# Editing a nanobody against the thiosulfate sulfurtransferase GlpE

The target was GlpE from Gammaproteobacteria: MKKFSTVTVTGMPELLAADDALLLDCRLLRDYREGHIENAMHAHDDLVESLIKKADKATPLVIYCYHGHSSEHLAELFGNFGFQNVYSVEGGYARWLESRPPA

The starting nanobody was: QVQLVESGGGSVQAGGSLRLSCAASGYTNGIRSIAWFRQAPGKGDERVAVILRSTGITNYADSVKGRFTISQDNAKNTVYLQMNSLKPEDTALYYCASVSTGGGGNYSENWGQGTQVTVSS

Co-folded model of the target and the binder:
């Protein structure tokens, strides 16, 4: 049984509208630094551990990787620790780049 | 790549105890968590317990709180499930799973094949 849901890039804004929602980027740190979705935090080990230890389990977590595969495994980890509203972004950062308007 | 092998299953009467082991081998440095799941006949999988390797933080299903304890021995790359006050409804195939990273964001999962626990009344 999966411990997370999926969300499309177009569905992300509604989820992220919640005051306490967090957007997590689980790509490599170098790629995160070169560019990431606005307000995304890099899901490095210390952040993941801190969320598991301290965050309210009802906190919505929206997680993306490069193409939507690695983020499912991180979402499963949060779900195993009792997070109730965990989402993996279908298509990942690549799909988000395709969908955004030109700068 | 990570391999997980469970042991310690068997038959026991209600009220008894068993200790399961989940031994990890291969690329164990990347393991972030190990969880125990169980699958009873005709039922879906249930997450029973999970431990975060770096901190020892745990989480338990409500059905096992107070009776089961997950623990780890990182020197042996082994996670244990101590099961006390066993009930017939605890009868299931118990298996462990890991969530691992290859470094900086390449998360993966690995699963053991399971060990049978049977609790008779």
């Amino acid at each position: 049984m999966k411990k997370f849901s999926t969300v499309t890039v177009t569905g992300m804004p509604e989820l992220l509208a919640a005051d306490d929602a967090l957007l997590l980027d689980c790509r490599l740190l170098r790629d995160y630094r070169e560019g990431h979705i606005e307000n995304a935090m890099h899901a490095h080990d210390d952040l993941v551990e801190s969320l598991i230890k301290k965050a309210d389990k009802a906190t919505p977590l929206v997680i993306y990787c490069y193409h939507g595969h690695s983020s499912e495994h991180l979402a499963e980890l949060f779900g195993n620790f009792g997070f109730q509203n965990v989402y993996s972004v279908e298509g990942g950062y690549a799909r988000w780049l395709e969908s955004r308007p030109p700068a | 790549q990570v391999q997980l092998v469970e042991s310690g299953g068997g038959s026991v009467q209600a009220g008894g105890s068993l200790r399961l082991s989940c031994a990890a081998s291969g690329y164990t440095n990347g393991i972030r968590s190990i969880a125990w799941f169980r699958q009873a006949p005709g039922k879906g999988d249930e997450r029973v317990a999970v431990i975060l390797r770096s901190t020892g933080i745990t989480n338990y299903a409500d059905s096992v709180k107070g009776r089961f304890t997950i623990s780890q021995d990182n020197a042996k790359n082994t996670v244990y499930l101590q099961m006390n006050s066993l009930k017939p409804e605890d009868t299931a195939l118990y298996y462990c799973a890991s969530v691992s990273t290859g470094g900086g964001g390449n998360y993966s999962e690995n699963w053991g094949q399971g060990t049978q626990v049977t609790v008779s009344s």

Every structure and binding change here was predicted by computer, not measured in the lab.

## Trial 1: V99G+G103M+G105S

In the binder's CDR3 loop, V99 rested against target L77, G103 grazed target L28, and the G105 backbone hydrogen-bonded to target S70. The model suggested that V99G+G103M+G105S severely hindered recognition of GlpE. No reliable binding pose emerged, though removing valine's hydrophobic contact may have contributed. The starting design remained the template, the best design so far.

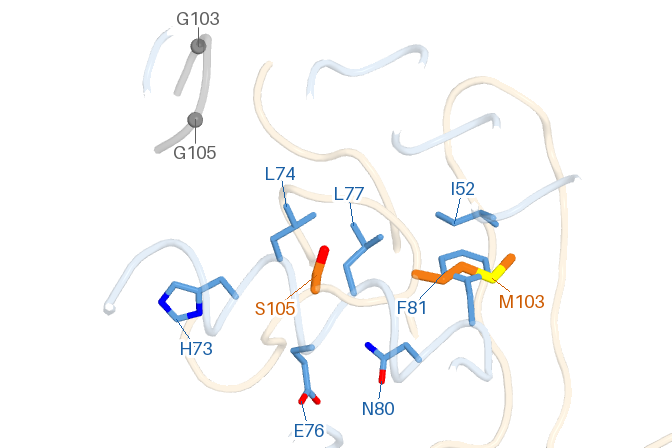
G105S and G103M overlaid on the template's pose, with target H73, L74 and L77; old side chains are gray, new ones orange and target residues blue. In every panel, a dashed line is a polar contact in that particular model; the text goes by what most predictions agree on, which may be fewer bonds.

## Trial 2: T55H+T58F+G104Y

In CDR2, T55 leaned on target E49 and T58 brushed target F81, while CDR3's G104 skimmed target C26, R27 and L28. With these edits, the binder was predicted to grip far worse. It could not be placed with confidence, perhaps because the new rings needed more room than these sites offered.

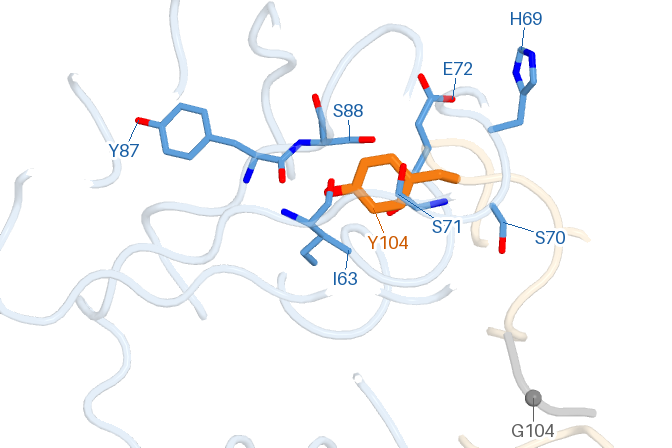
G104Y overlaid on the template's pose, with target H69, S70 and S71.

## Trial 3: S33F+V50L+N59Y

Binder S33, V50 and N59 all met target F81. V50 also touched target N80, whose backbone hydrogen-bonded to N59. Once the edits were introduced, predicted binding became much weaker. There was no dependable pose, and enlarging all three side chains plausibly crowded the space for the target's phenyl ring.

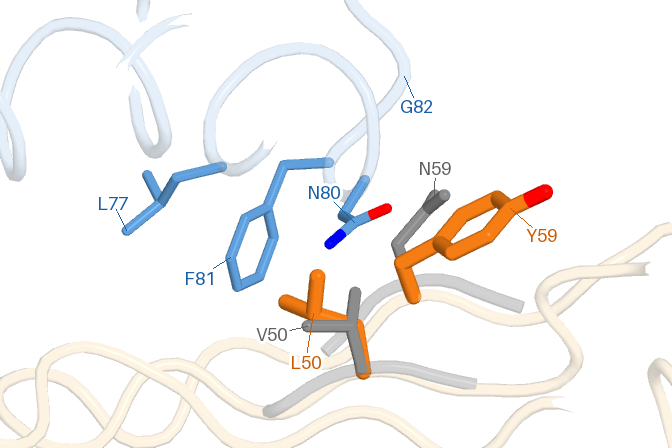
N59Y and V50L overlaid on the template's pose, with target N80 and F81.

## Trial 4: S33L+S54N+N59T

Binder S33 and N59 flanked target F81, and binder S54 hydrogen-bonded to target E49. The computed verdict on S33L+S54N+N59T was strongly unfavorable. No convincing complex formed. Hydrogen bonds depend on reach and angle, so reshaping positions 54 and 59 may have disrupted theirs.

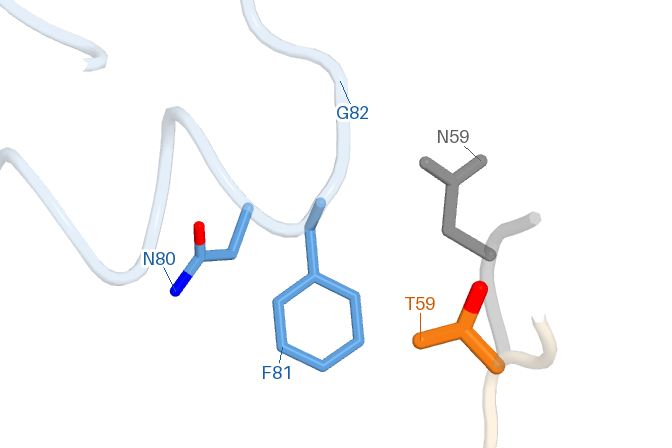
N59T, with target N80, F81 and G82.

## Trial 5: L52P+S54K+Y107M

Binder L52 lay against target E49, I52 and F81, and binder S54 bonded to that same glutamate. Binder Y107 contacted target C26, H73 and L74, with a backbone hydrogen bond to target S70. The edits badly undermined the modelled interaction, leaving the pose uncertain. Proline could have distorted CDR2, and methionine lacked tyrosine's broad ring.

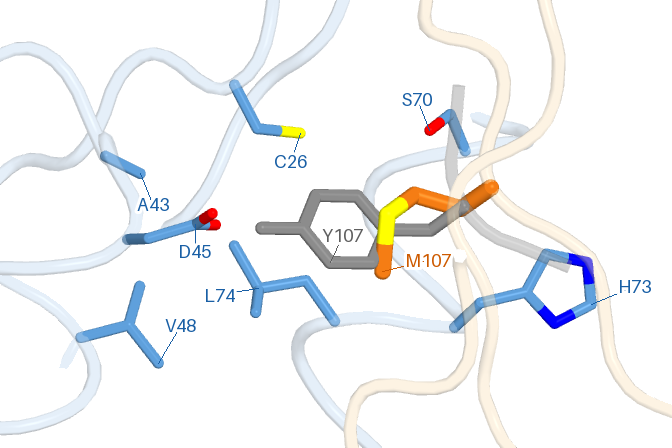
Y107M overlaid on the template's pose, with target C26, H73 and L74.

## Trial 6: N59Y+G104Y+Y107E

Binder N59 held the backbone of target N80, G104 skirted the target's C26 loop, and Y107 covered target H73 and L74. The model suggested that this combination greatly impaired recognition and offered no trustworthy pose. Placing a charged glutamate against the target's leucine was one possible cost.

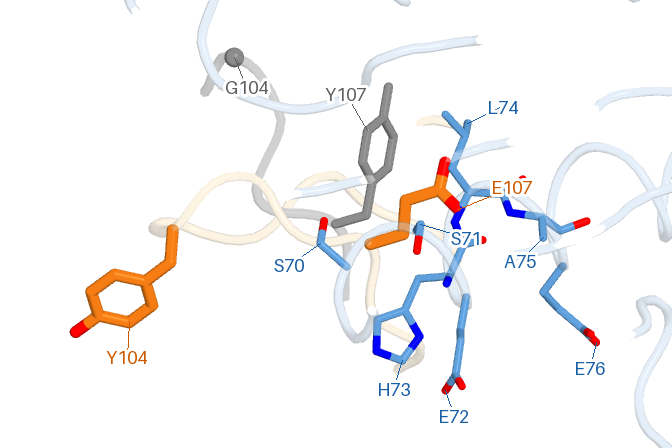
Y107E and G104Y overlaid on the template's pose, with target S70, H73 and L74.

## Trial 7: G103S+G105S+E109D

Binder G103 grazed target L28, and G105 bonded to target S70. Binder E109 hydrogen-bonded to target H73 but also pressed against the like-charged target E76. With these edits, the binder was predicted to grip better, and it became the template.

D109 touched H73 without the hydrogen bond and no longer pressed on E76, though the charges stayed close. S103 had no stable contact, and S105 only light ones. Binder N59 switched its bond to the backbone of target F81, and binder L52 lost contact with target E49. The shorter acid may have eased repulsion, but the contacts did not clearly explain the gain.

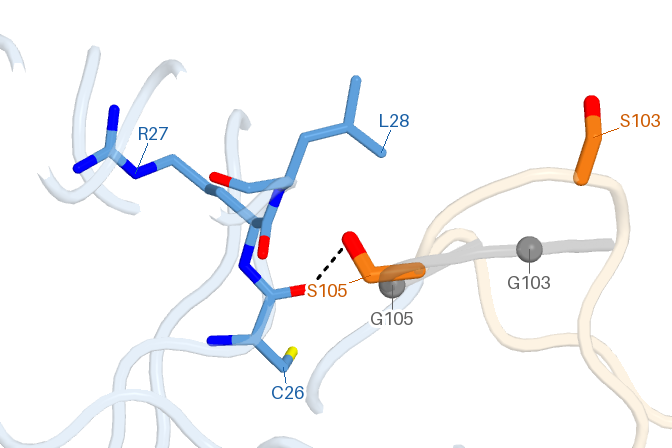
G105S and G103S, with target C26, R27 and L28.

## Trial 8: V50Y+N106L+Y107H

Binder V50 sat against target N80 and F81, N106 brushed target S70, and Y107 lay across target S70, H73 and L74. After these edits, the nanobody was expected to bind far more weakly. Its placement was unresolved; tyrosine may have overfilled position 50, while histidine offered less hydrophobic surface at 107.

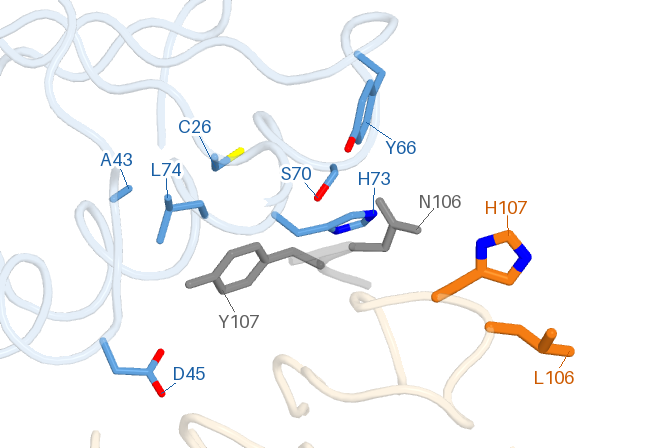
Y107H and N106L overlaid on the template's pose, with target S70, H73 and L74.

## Trial 9: I51P+T55Y+S105F

Binder I51 lightly touched target F81, T55 rested on target E49, and S105 skimmed target C26, L28 and S70. The prediction for this set was heavily unfavorable, with no settled pose. Proline removes a backbone hydrogen-bond donor and might have destabilized the start of CDR2, although either new ring could also have interfered.

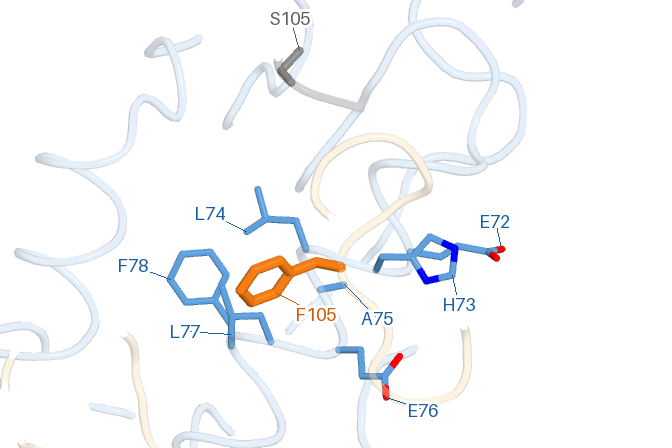
S105F overlaid on the template's pose, with target H73, L74 and L77.

## Trial 10: G104R+N106D+Y107D

Binder G104 and N106 made glancing contact with target L28 and S70, respectively, while Y107 lay on target H73 and L74. These edits sharply weakened the computed interaction, and no credible pose remained. As with Y107E, trading a ring for an acid probably suited this partly hydrophobic patch poorly, though neither edit was tested alone.

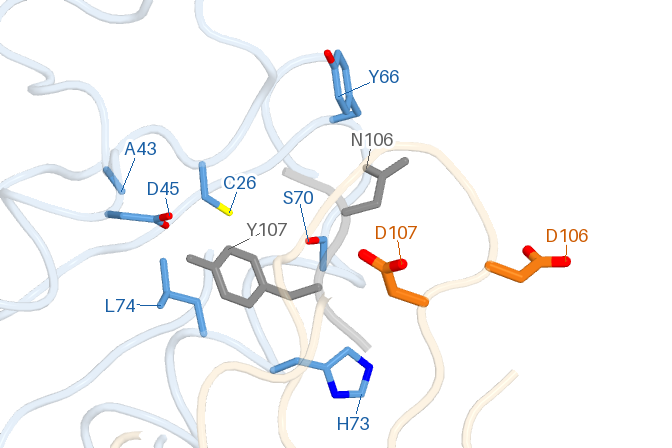
Y107D and N106D overlaid on the template's pose, with target S70, H73 and L74.

## Trial 11: V99I+S105A

In the template, V99 touched target H73 and L77, and S105 sat loosely by target C26, L28 and S70. The model suggested that V99I+S105A enhanced recognition, and both edits were carried forward.

I99 contacted target E76 and L77, while A105 kept the same light contacts as serine. Isoleucine's extra carbon may have filled the space along the target helix more snugly, though alanine could share the credit.

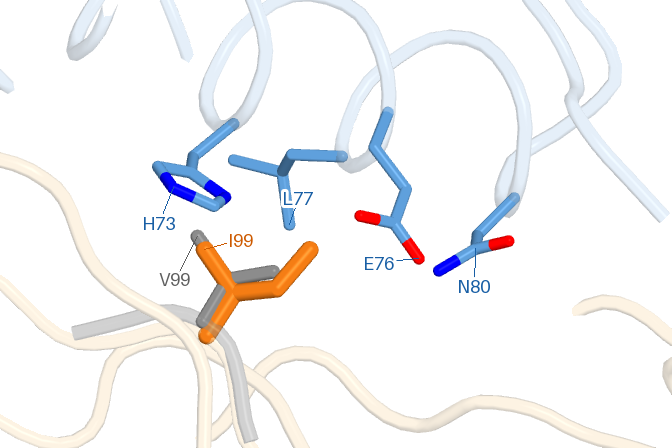
V99I, with target H73, E76 and L77.

## Trial 12: T55I+T101K+D109T

Binder T55 leaned on target E49, and binder T101 had no consistent partner. Binder D109 touched target H73, close to the negative charge of target E76. With these edits, the predicted grip improved, making this the new template.

I55 kept the E49 contact, K101 formed a salt bridge with target D45, and T109 hydrogen-bonded to H73. Adding a positive charge and removing a negative one likely suited this acidic surface, although their effects were not separated.

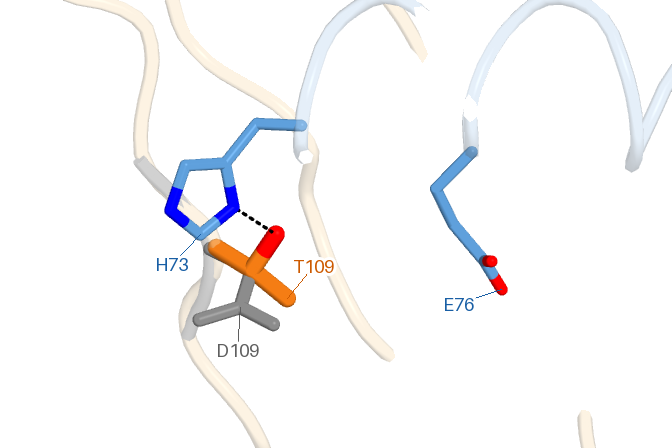
D109T, with target H73 and E76.

## Trial 13: S108A+T109V

Binder S108 only brushed target H73, whereas T109 hydrogen-bonded to it. Once S108A+T109V was introduced, modelled binding became weaker, so the template stayed.

A108 still brushed H73, and V109 touched it without the bond. Binder N59 also shifted its bond from the backbone of target F81 back to that of N80. Valine resembles threonine in shape but lacks its hydroxyl, making the lost H73 bond a plausible cause.

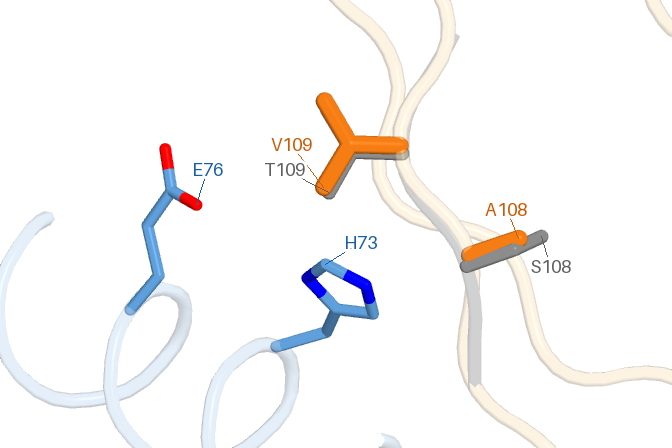
T109V and S108A, with target H73 and E76.

## Trial 14: V50M+I99H

Binder V50 contacted target N80 and F81, and I99 contacted target E76 and L77. The computed call on V50M+I99H was strongly unfavorable.

M50 retained both partners, but H99 lost L77. Binder N59 lost its bond to target F81, binder R47 moved its bond from the backbone of target N80 to the side chain, and binder S33 gained contact with F81. Both a polar ring beside leucine and a longer residue at 50 may have disturbed the fit.

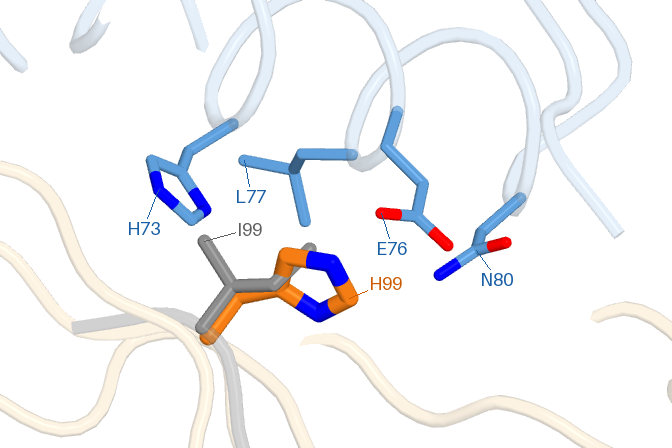
I99H, with target H73, E76 and L77.

## Trial 15: R32K+V50R+I51Y

In CDR1, R32 formed a salt bridge with target D45. Binder V50 sat on target N80 and F81, and I51 grazed the latter. The model suggested that these edits drastically hindered recognition, with no reliable pose. Lysine preserved the charge at 32, so a long, charged arginine facing F81 was perhaps the likelier problem.

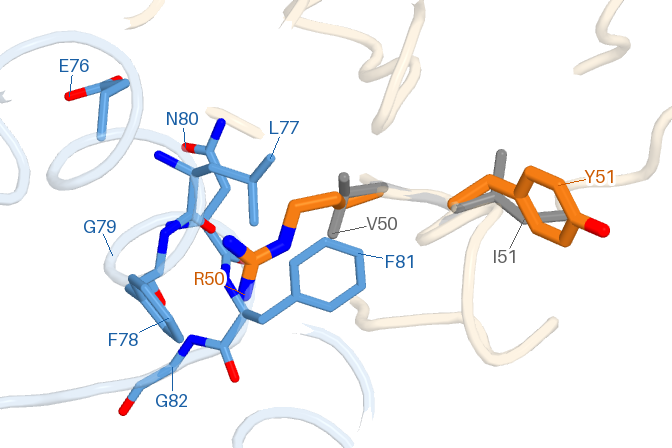
V50R and I51Y overlaid on the template's pose, with target N80 and F81.

## Trial 16: I57Y+Y107W

Binder I57 rested on target K53, while Y107 covered target H73 and L74 and bonded through its backbone to target S70. With I57Y+Y107W, the binder was predicted to grip about as well, and the template was unchanged.

Y57 additionally reached target I52 and F81, and W107 kept tyrosine's contacts while extending to target L77. Binder N106 gained a hydrogen bond to S70, but binder I55 lost target E49. Larger aromatics apparently fit here, yet broader contact brought no clear benefit.

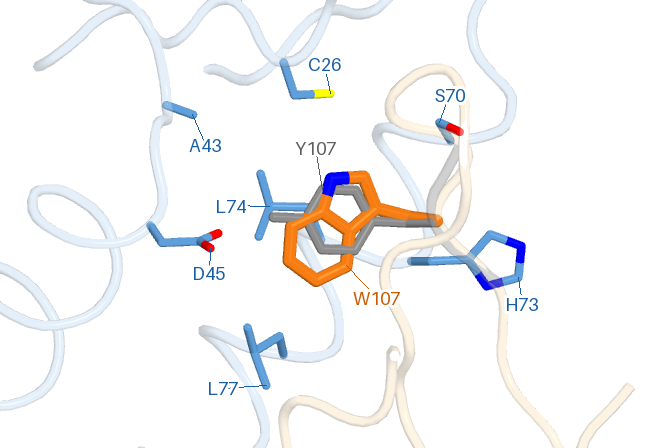
Y107W, with target S70, H73, L74 and L77.

## Trial 17: S54F+I99F+Y107F

Binder S54 hydrogen-bonded to target E49, I99 met target E76 and L77, and Y107 met target H73 and L74. With phenylalanine at all three sites, predicted binding became far weaker.

F54 had no lasting contact, F99 lay against target H73, L74 and L77, and binder N59 lost its bond to target F81. F107 preserved tyrosine's contacts, so the missing E49 bond or the bulk at 99 seemed more likely responsible.

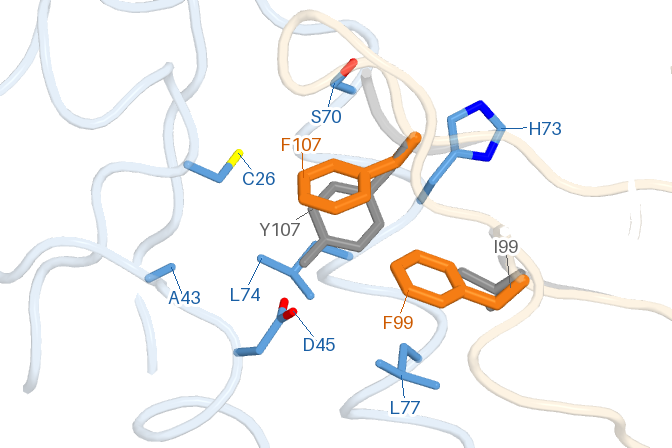
Y107F and I99F, with target H73, L74 and L77.

## Trial 18: R32Y+S33N+N59S

Binder R32 paired with target D45, S33 skimmed target L77 and F81, and N59 hydrogen-bonded to the backbone of target F81. The predicted effect of these edits was highly unfavorable.

Y32 made no steady contact, and S59 touched F81 without bonding. N33 settled against L77 and F81, but binder I57 lost target K53, and binder A105 lost a backbone bond to target S70. The added packing probably could not replace the salt bridge and hydrogen bonds.

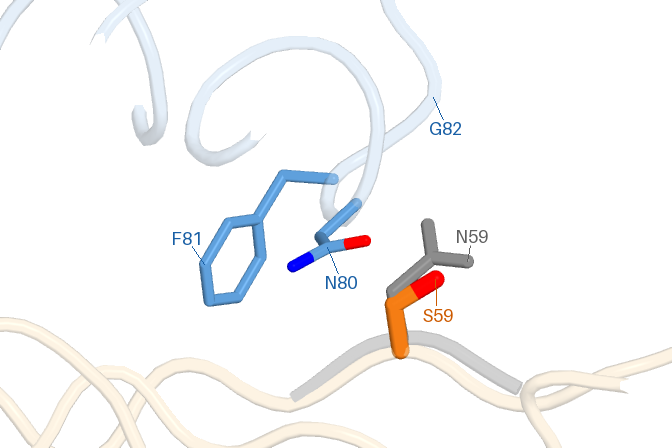
N59S, with target N80, F81 and G82.

## The final design: T55I+V99I+T101K+G103S+G105A+E109T

The best design came from trial 12, building on trials 7 and 11. It had a confidently modelled interface and was predicted to bind far better than the starting nanobody.

Its sequence was: QVQLVESGGGSVQAGGSLRLSCAASGYTNGIRSIAWFRQAPGKGDERVAVILRSIGITNYADSVKGRFTISQDNAKNTVYLQMNSLKPEDTALYYCASISKGSGANYSTNWGQGTQVTVSS

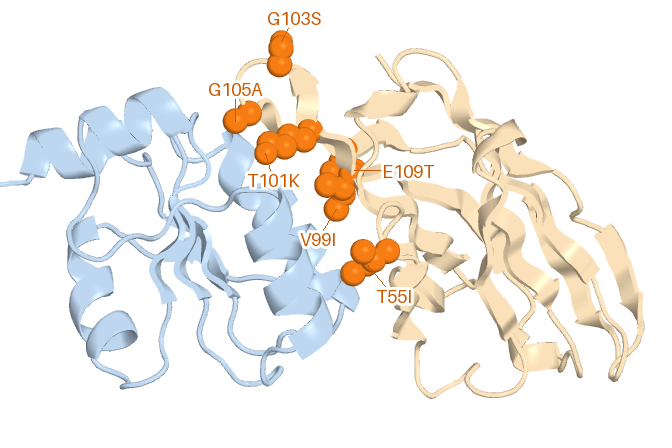
The final complex, with the target pale blue, the binder pale orange and side chains that differ from the start as orange spheres.

## What GlpE wants from a binder

The predictions favored complementing the target's acidic residues: positive R32 and K101 against target D45, and a small hydrogen-bonding S54 against target E49. At binder position 109, they favored a neutral threonine that could bond to target H73 without repelling target E76.

Around target N80 and F81, the preferred binder offered a compact V50, a hydrophobic L52, and hydrogen bonds from R47 and N59 to the target backbone. Binder I55 and I57 rested on target E49 and K53. In CDR3, the predictions favored a branched aliphatic I99 on target L77, a small A105 by target L28 and S70, and a large aromatic at 107 over target H73 and L74.

Because edits always came in groups, the warnings are tentative. The predictions argued against enlarging binder positions 33, 50, 54 or 104, placing proline at 51 or 52, putting glycine or a ring at 99, making 107 acidic, or giving up the polar contacts of R32 and N59.